# Side-chain replacements in a nanobody against a Streptomyces NUDIX hydrolase

The target was a NUDIX hydrolase from Streptomyces.

Target sequence: MSHADTSPLAPPPIRIGGLGLIQDPVGRILMVRPTYTNPKGLFQLPGGGAGEGEPDWEAAVREVREETGLLVTPRRLLVKDWMPPRLHRAAGLNFVYDCGTAPAGTPITLPPGEPPELDKYRWIAPADLDLHCAGYQALRVRAALHARETGTLAELKRGLPIYTAA

Starting nanobody, numbered sequentially along the chain: EVQLVESGGGLVQPGGSLRLSCAASGSTLSGNSTAWYRQAPGKGRELVAGIFFGGSKYYADSVKGRFTISRDNAKNTLYLQMNSLRPEDTAVYYCAFSGADPSGRNLKFYWGQGTLVTVSS

Backbone model:
């Protein structure tokens, strides 16, 4: 990589995502189903890409509001997940924030649209994550739950811890 | 126990004004996301206005320029000033709060009981 590739005037591209972990009182996780992912029919945490000049925690709050109708308070960071680049997609950093517990019956409002960008939401038990999520997404959510329980931060590469356990 | 108690709803003619209040006890509103939602008959509950945990404000497009959200931290109270009211603003208005429970260990969403606003000629 040349010196110009790391210049502060033209830094390498990277995508930044902000995501929210919201649970119900029995520990299920609020997840949303995009209509344009491949493969279709899989759920992910609410959230999305940060805009120009937008910090990841602000993107998490904005995207959770847009995707679920909830105005959350991000308590602290649970996960940093580095996503490797692909042929047509820059590398990314996804940040998962603890956004707390919502009471039973909390109304969820998906964004409007025809066709909709999200067609369903679901409260998913941790044991069922592999039934509803891509593998790396299920790993990311499990790491977030562990980090919340233990007061730690998970650092991941596409859902897998980057540090060797002792 | 965290409690949110709304007041200030009532019957008002189109073009009129109301000020809603939400008194919080058992937790502190300052530094947390606080919001007003509303639910019209036969519809889902929608976010109307909010104050983000960092202090910036959000308004739904349908109420921008007519509604003002504010918070009095000394009184631990959230307000919604509603001006130029329209029949479509008729709804039960709910105060909502995302913050710590009394132990300080758990982050939760809390809802008030709701206060009815009717805008009718």
């Amino acid at each position: 990589m040349s010196h110009a590739d790391t210049s502060p005037l033209a830094p390498p591209p990277i995508r930044i995502g902000g995501l929210g972990l919201i649970q119900d009182p029995v520990g299920r996780i609020l997840m949303v189903r995009p209509t344009y992912t491949n493969p279709k029919g899989l759920f992910q945490l609410p959230g999305g890409g940060a805009g120009e000049g937008e910090p990841d925690w602000e993107a998490a709050v904005r995207e959770v509001r847009e995707e679920t109708g909830l105005l959350v308070t991000p308590r602290r960071l649970l996960v940093k997940d580095w996503m490797p680049p692909r042929l047509h997609r820059a590398a990314g950093l996804n940040f998962v924030y603890d956004c707390g517990t919502a009471p039973a019956g909390t109304p969820i409002t998906l964004p409007p649209g025809e066709p909709p960008e999200l067609d369903k939401y679901r409260w998913i038990a941790p044991a069922d994550l592999d039934l509803h999520c891509a593998g790396y997404q299920a790993l990311r959510v499990r790491a977030a739950l562990h980090a919340r329980e233990t007061g730690t931060l998970a650092e991941l590469k596409r859902g897998l811890p980057i540090y060797t356990a002792a | 126990e965290v409690q949110l108690v709304e007041s200030g709803g009532g019957l008002v003619q189109p073009g009129g004004s109301l000020r809603l209040s939400c008194a919080a006890s058992g937790s502190t509103l300052s530094g947390n996301s606080t919001a007003w939602y509303r639910q019209a008959p036969g519809k889902g509950r929608e976010l109307v206005a909010g104050i983000f945990f960092g202090g910036s404000k959000y308004y739904a497009d349908s109420v921008k320029g007519r509604f003002t959200i504010s918070r009095d931290n000394a009184k631990n109270t959230l307000y919604l000033q509603m001006n130029s009211l329209r029949p479509e603003d008729t709804a039960v208005y709910y105060c909502a709060f995302s913050g710590a429970d009394p132990s300080g260990r758990n982050l939760k969403f809390y809802w008030g009981q709701g206060t009815l606003v009717t805008v009718s000629s």

All structures here were computer models, and all effects on binding were predicted from them rather than measured.

## CDR3 and CDR1 along the target's loops

The first variant was K108Y in CDR3, where the lysine only grazed target T101. It outperformed the starting nanobody in silico by a wide margin and became the working design. The tyrosine lay against target T101 and P103, and binder S33 and S98 adjusted their packing around target V72 and T73. A flat ring probably covered the threonine and proline better than a flexible, charged chain could.

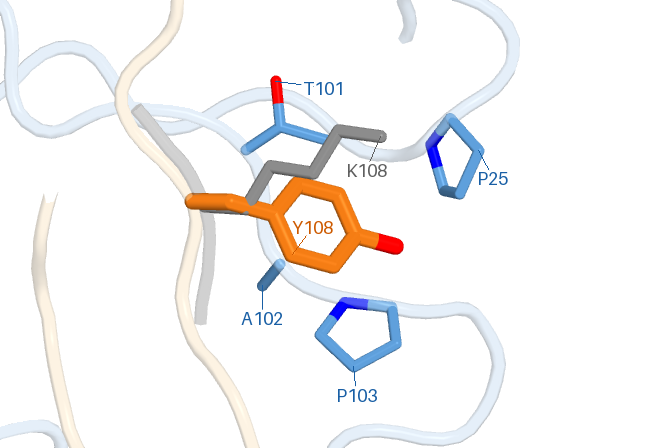
K108Y beside target T101, A102 and P103, with the old side chain in gray, the new one in orange and target residues in blue. These views use one predicted model apiece and draw its polar contacts as dashes; the description keeps to bonds found in a majority of the models.

Next door, L107F replaced a leucine that rested on target T73, R75, C99 and G100 and formed a backbone hydrogen bond with T101. This variant underperformed in silico, so leucine stayed. Phenylalanine kept the backbone bond but missed C99. Binder S98 also lost a hydrogen bond to target T73, and binder Y108 came off P103. The ring may have fitted a little less comfortably in these surroundings.

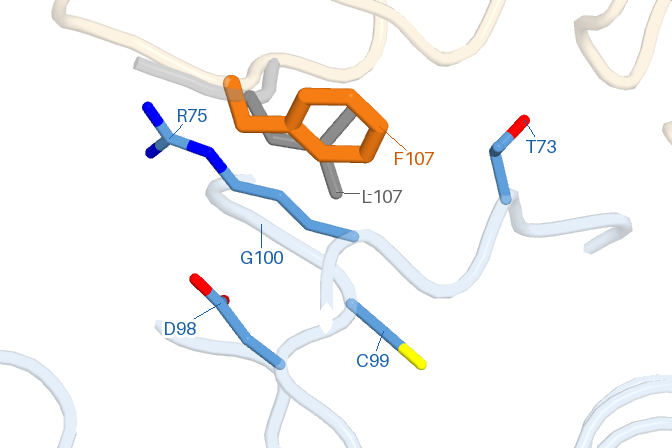
L107F among target T73, R75, C99 and G100.

In CDR1, G31S added a side chain at a position that hardly reached target T73. The variant fell far behind the working design in silico and was dropped. Serine was just as marginal a contact, while binder S98 stopped packing against T73. That hardly explains so large a loss, though the loop may have needed a backbone shape that favors glycine.

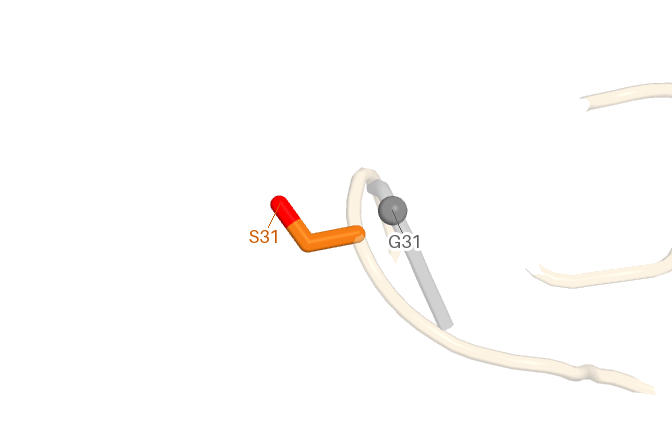
G31S, with no target residue near enough to be drawn.

R105I and F109T were tried together in CDR3. The arginine's backbone had hydrogen-bonded to target R75, while the phenylalanine sat against target L70 and A102 and paired its backbone with T101. The pair underperformed severely in silico and was discarded. No reliable bound arrangement emerged, so there were no new contacts to read. Losing the ring's hydrophobic cover was a plausible cause, but neither replacement was tested alone.

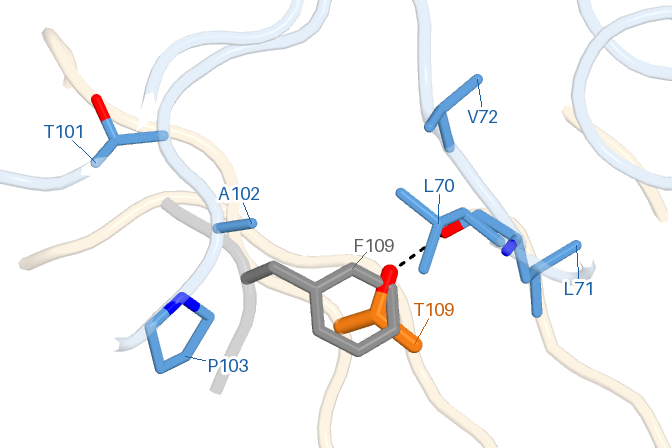
F109T with target L70, V72, T101 and A102 among the surrounding residues.

## CDR2 and CDR1 near the target's V61, R65 and L71

Y58F removed the hydroxyl from a CDR2 tyrosine that leaned on R65 in a target helix. In silico it was about level with the working design, which kept its tyrosine. Phenylalanine met R65 too, suggesting that the ring supplied the contact and the hydroxyl added little.

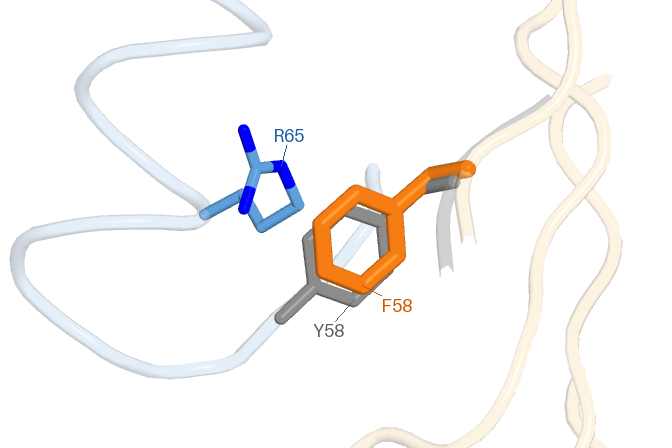
Y58F next to target R65.

T34D put an acid in place of a CDR1 threonine that only brushed target L71. The result was a large underperformance in silico, and threonine was retained. Aspartate made little contact either, but binder F52 lost target L71, F53 lost V61, and S98 no longer packed against T73. This position usually faces into a nanobody's core, so a buried charge may have disturbed the surrounding loops.

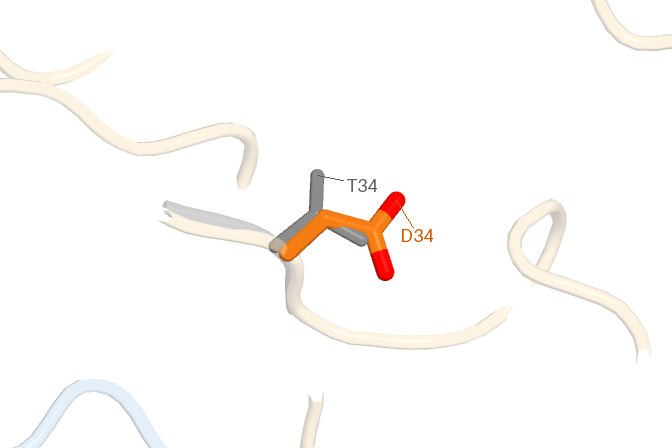
T34D, with no target residue within drawing range.

F52L changed a CDR2 phenylalanine that had lain against target V61 and L71. It outperformed the working design in silico and took its place. Leucine kept the L71 contact but not V61 in this model. The contacts alone did not account for the gain, although a smaller aliphatic side chain may have settled more easily against the target's leucine.

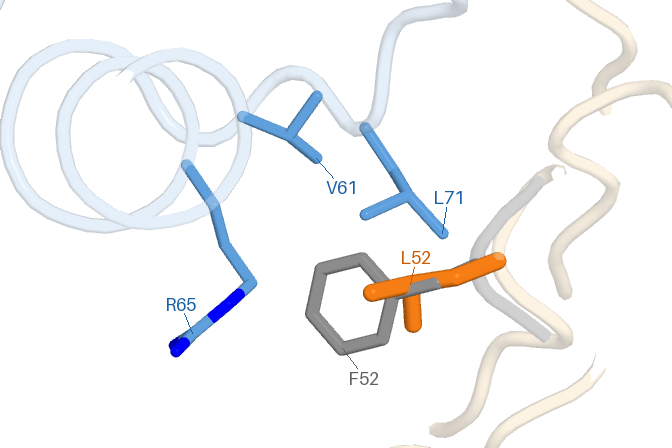
F52L near target V61, R65 and L71.

## CDR2 and CDR3 on either side of the target's T73

With L52 in place, Y58F and L107F were combined. The tyrosine had been touching target R65, and the leucine T73, R75, C99, G100 and the T101 backbone. The variant roughly tied with the working design in silico and was not adopted. F58 held on to R65, while F107 again missed C99 and binder Y108 again left P103. This time binder S98 kept its hydrogen bonds, which might explain why the earlier penalty for L107F did not recur.

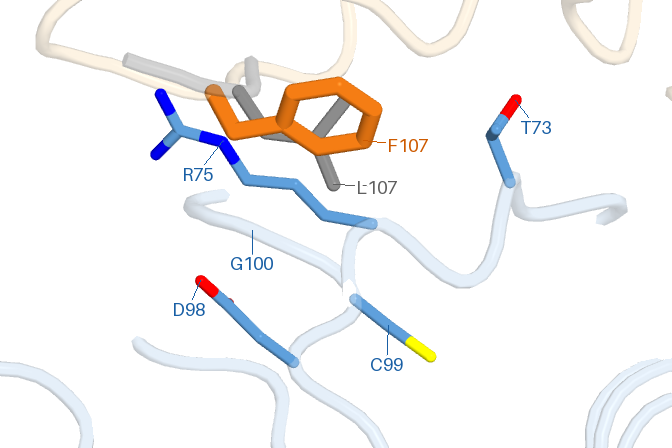
L107F in the double variant, beside target T73, R75, C99 and G100.

The next variant paired S98T with Y108T. The serine had packed against target V72 and T73 and hydrogen-bonded to both the backbone and side chain of T73, while the tyrosine covered T101 and P103. Together they underperformed in silico, and neither was kept. T98 still touched T73 and bonded to it through its own backbone, but V72 and the side-chain bonds were gone. T108 scarcely reached T101, and binder W111 lost target P107. Crowding at 98 and reduced coverage at 108 could both have contributed.

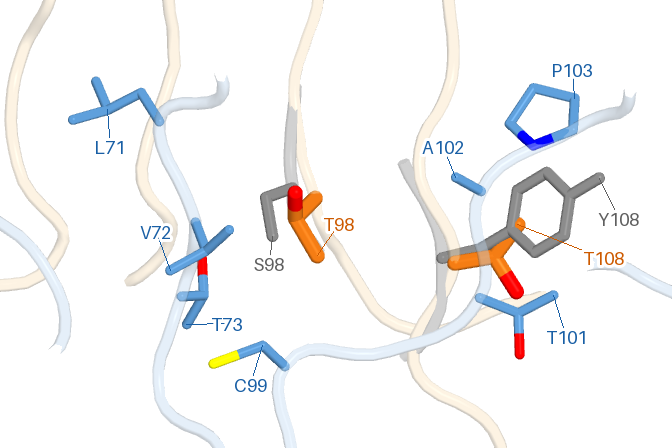
S98T and Y108T with target V72, T73, T101 and P103.

F53A and Y108L removed the CDR2 ring that spanned target W57, V61 and P74, along with the CDR3 ring over T101 and P103. In silico, this variant underperformed by a long way and was set aside. Alanine lost the whole patch and only skimmed T73, and leucine reached T101 but not P103. Binder S33 gained a hydrogen bond to T73 but lost packing on V72, and binder S98 lost packing and a hydrogen bond at T73. Uncovering the hydrophobic patch likely hurt, though its share of the loss could not be separated.

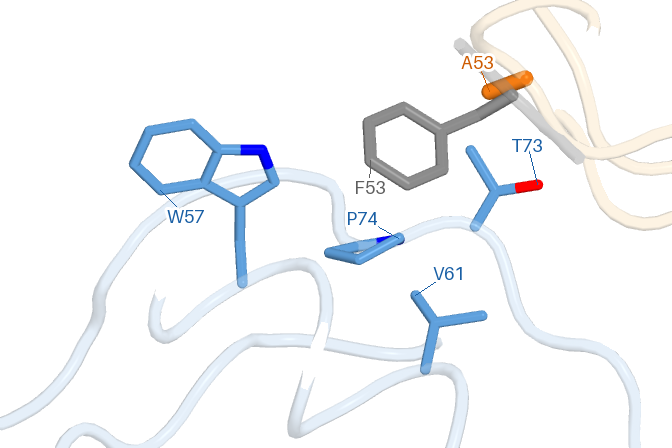
F53A facing target W57, V61, T73 and P74.

A100P was then combined with L107F. Binder A100 had no consistent contact with the target, whereas L107 still occupied its site on T73, R75, C99 and G100. This pair outperformed the working design in silico, and both replacements were carried forward. Proline made no lasting contact either. F107 kept its backbone bond to T101 but missed C99, binder S98 lost a hydrogen bond to T73, and Y108 left P103. Since these contacts offered no explanation, one possibility was that proline stiffened CDR3 in a shape suited to the target.

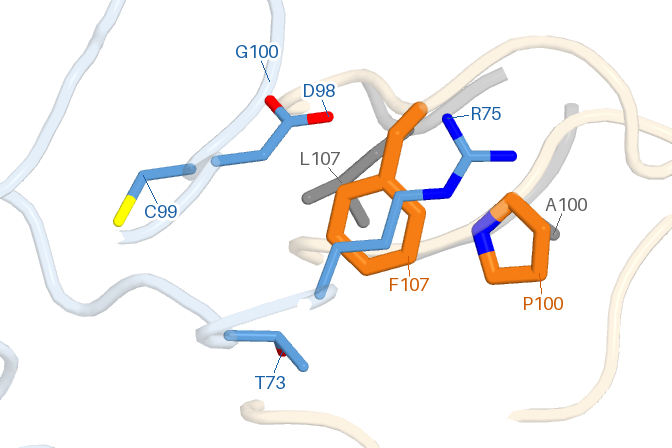
L107F and A100P, with target T73, R75, C99 and G100.

F53W enlarged the ring sitting on target W57, V61 and P74. It underperformed in silico, leaving phenylalanine in place. Tryptophan kept those contacts and added target E58 and T73, but binder F107 lost target G100 and binder W111 lost P103. The extra bulk may have shifted the nanobody enough to loosen the other side of the interface.

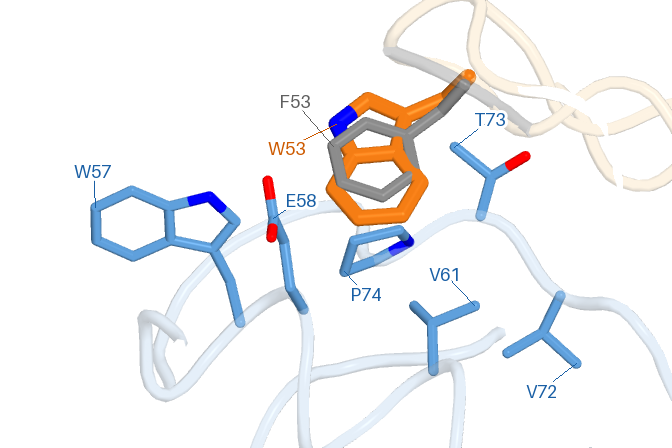
F53W with target W57, E58, V61, T73 and P74.

F107L reverted the phenylalanine that touched target T73, R75 and G100, with binder P100 left in place. There was essentially no change in silico, so the working design kept F107. Leucine recovered C99, and binder S98 regained its hydrogen bond to T73. Because either residue served here, A100P was the likely source of the earlier pair's advantage.

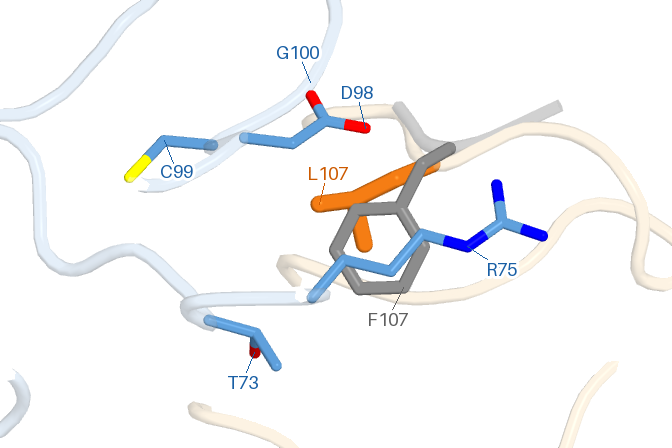
F107L beside target T73, R75, C99 and G100.

S98A removed the hydroxyl from the serine that packed against target V72 and T73 and bonded to the T73 backbone. This variant underperformed the working design in silico and was not kept. Alanine retained V72 and its own backbone bond to T73, but lost the side-chain bond and the T73 packing. Binder S33 also came off V72. Taken with the threonine variant, this suggested a site suited to a small, unbranched hydrogen-bonding side chain.

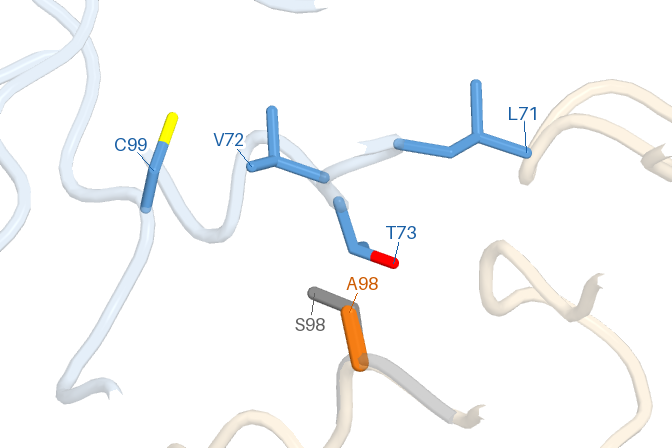
S98A near target L71, V72, T73 and C99.

G50L and F53W were combined in CDR2, where the glycine lay at the fringe of target L71 and the phenylalanine covered W57, V61 and P74. The variant underperformed heavily in silico and was rejected. The modelling gave no trustworthy placement on the target. F53W alone had been less damaging, so leucine probably added crowding near L71, although G50L was never tested by itself.

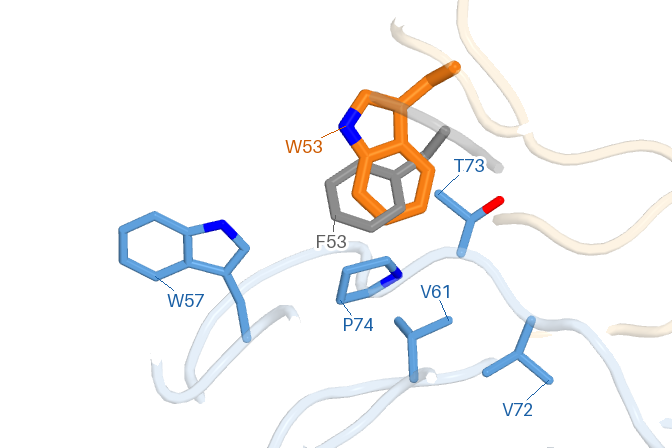
F53W, with the variant laid onto the earlier design's pose, beside target W57, V61, T73 and P74.

## The whole interface

The best design carried F52L, A100P, L107F and K108Y. It far outperformed the starting nanobody in silico, and its interface was predicted with confidence. In that model, binder L52 touched both target V61 and L71, while Y108 rested on T101.

Final sequence: EVQLVESGGGLVQPGGSLRLSCAASGSTLSGNSTAWYRQAPGKGRELVAGILFGGSKYYADSVKGRFTISRDNAKNTLYLQMNSLRPEDTAVYYCAFSGPDPSGRNFYFYWGQGTLVTVSS

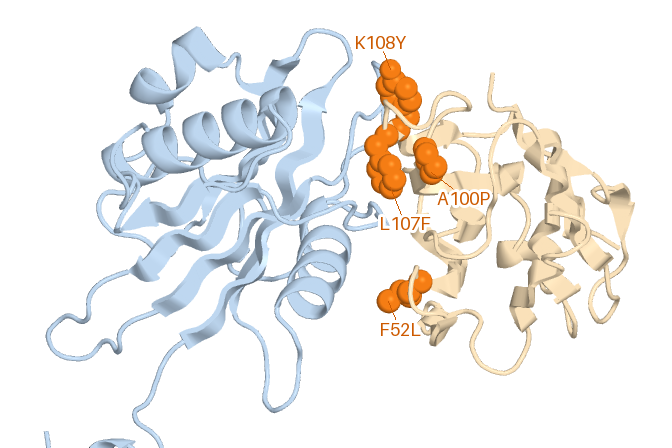
The final complex, with the target in pale blue, the binder in pale orange and the side chains that differ from the start as orange spheres.

The predictions favored a binder that hydrogen-bonded along the target's exposed loop backbone and covered the nearby hydrophobic surface. Binder S33, Y37 and S98 bonded to the G69–T73 stretch, and the backbones of binder 107 and 109 paired with target T101. Binder R45 and W111 covered target P103 and P107 between them, but were never varied.

For side chains, the predictions favored leucine at binder 52 against target L71, phenylalanine at 53 over W57, V61 and P74, serine at 98 beside T73, and tyrosine at 108 on T101. Proline at 100 appeared to help indirectly. Position 58 accepted tyrosine or phenylalanine against target R65, and 107 accepted leucine or phenylalanine once L52 and P100 were present.

They disfavored serine at binder 31, aspartate at 34, tryptophan at 53 and alanine at 98. Evidence from paired replacements also argued, less directly, against adding bulk at 50 or 98, replacing R105, or giving up the rings at 53, 108 and 109.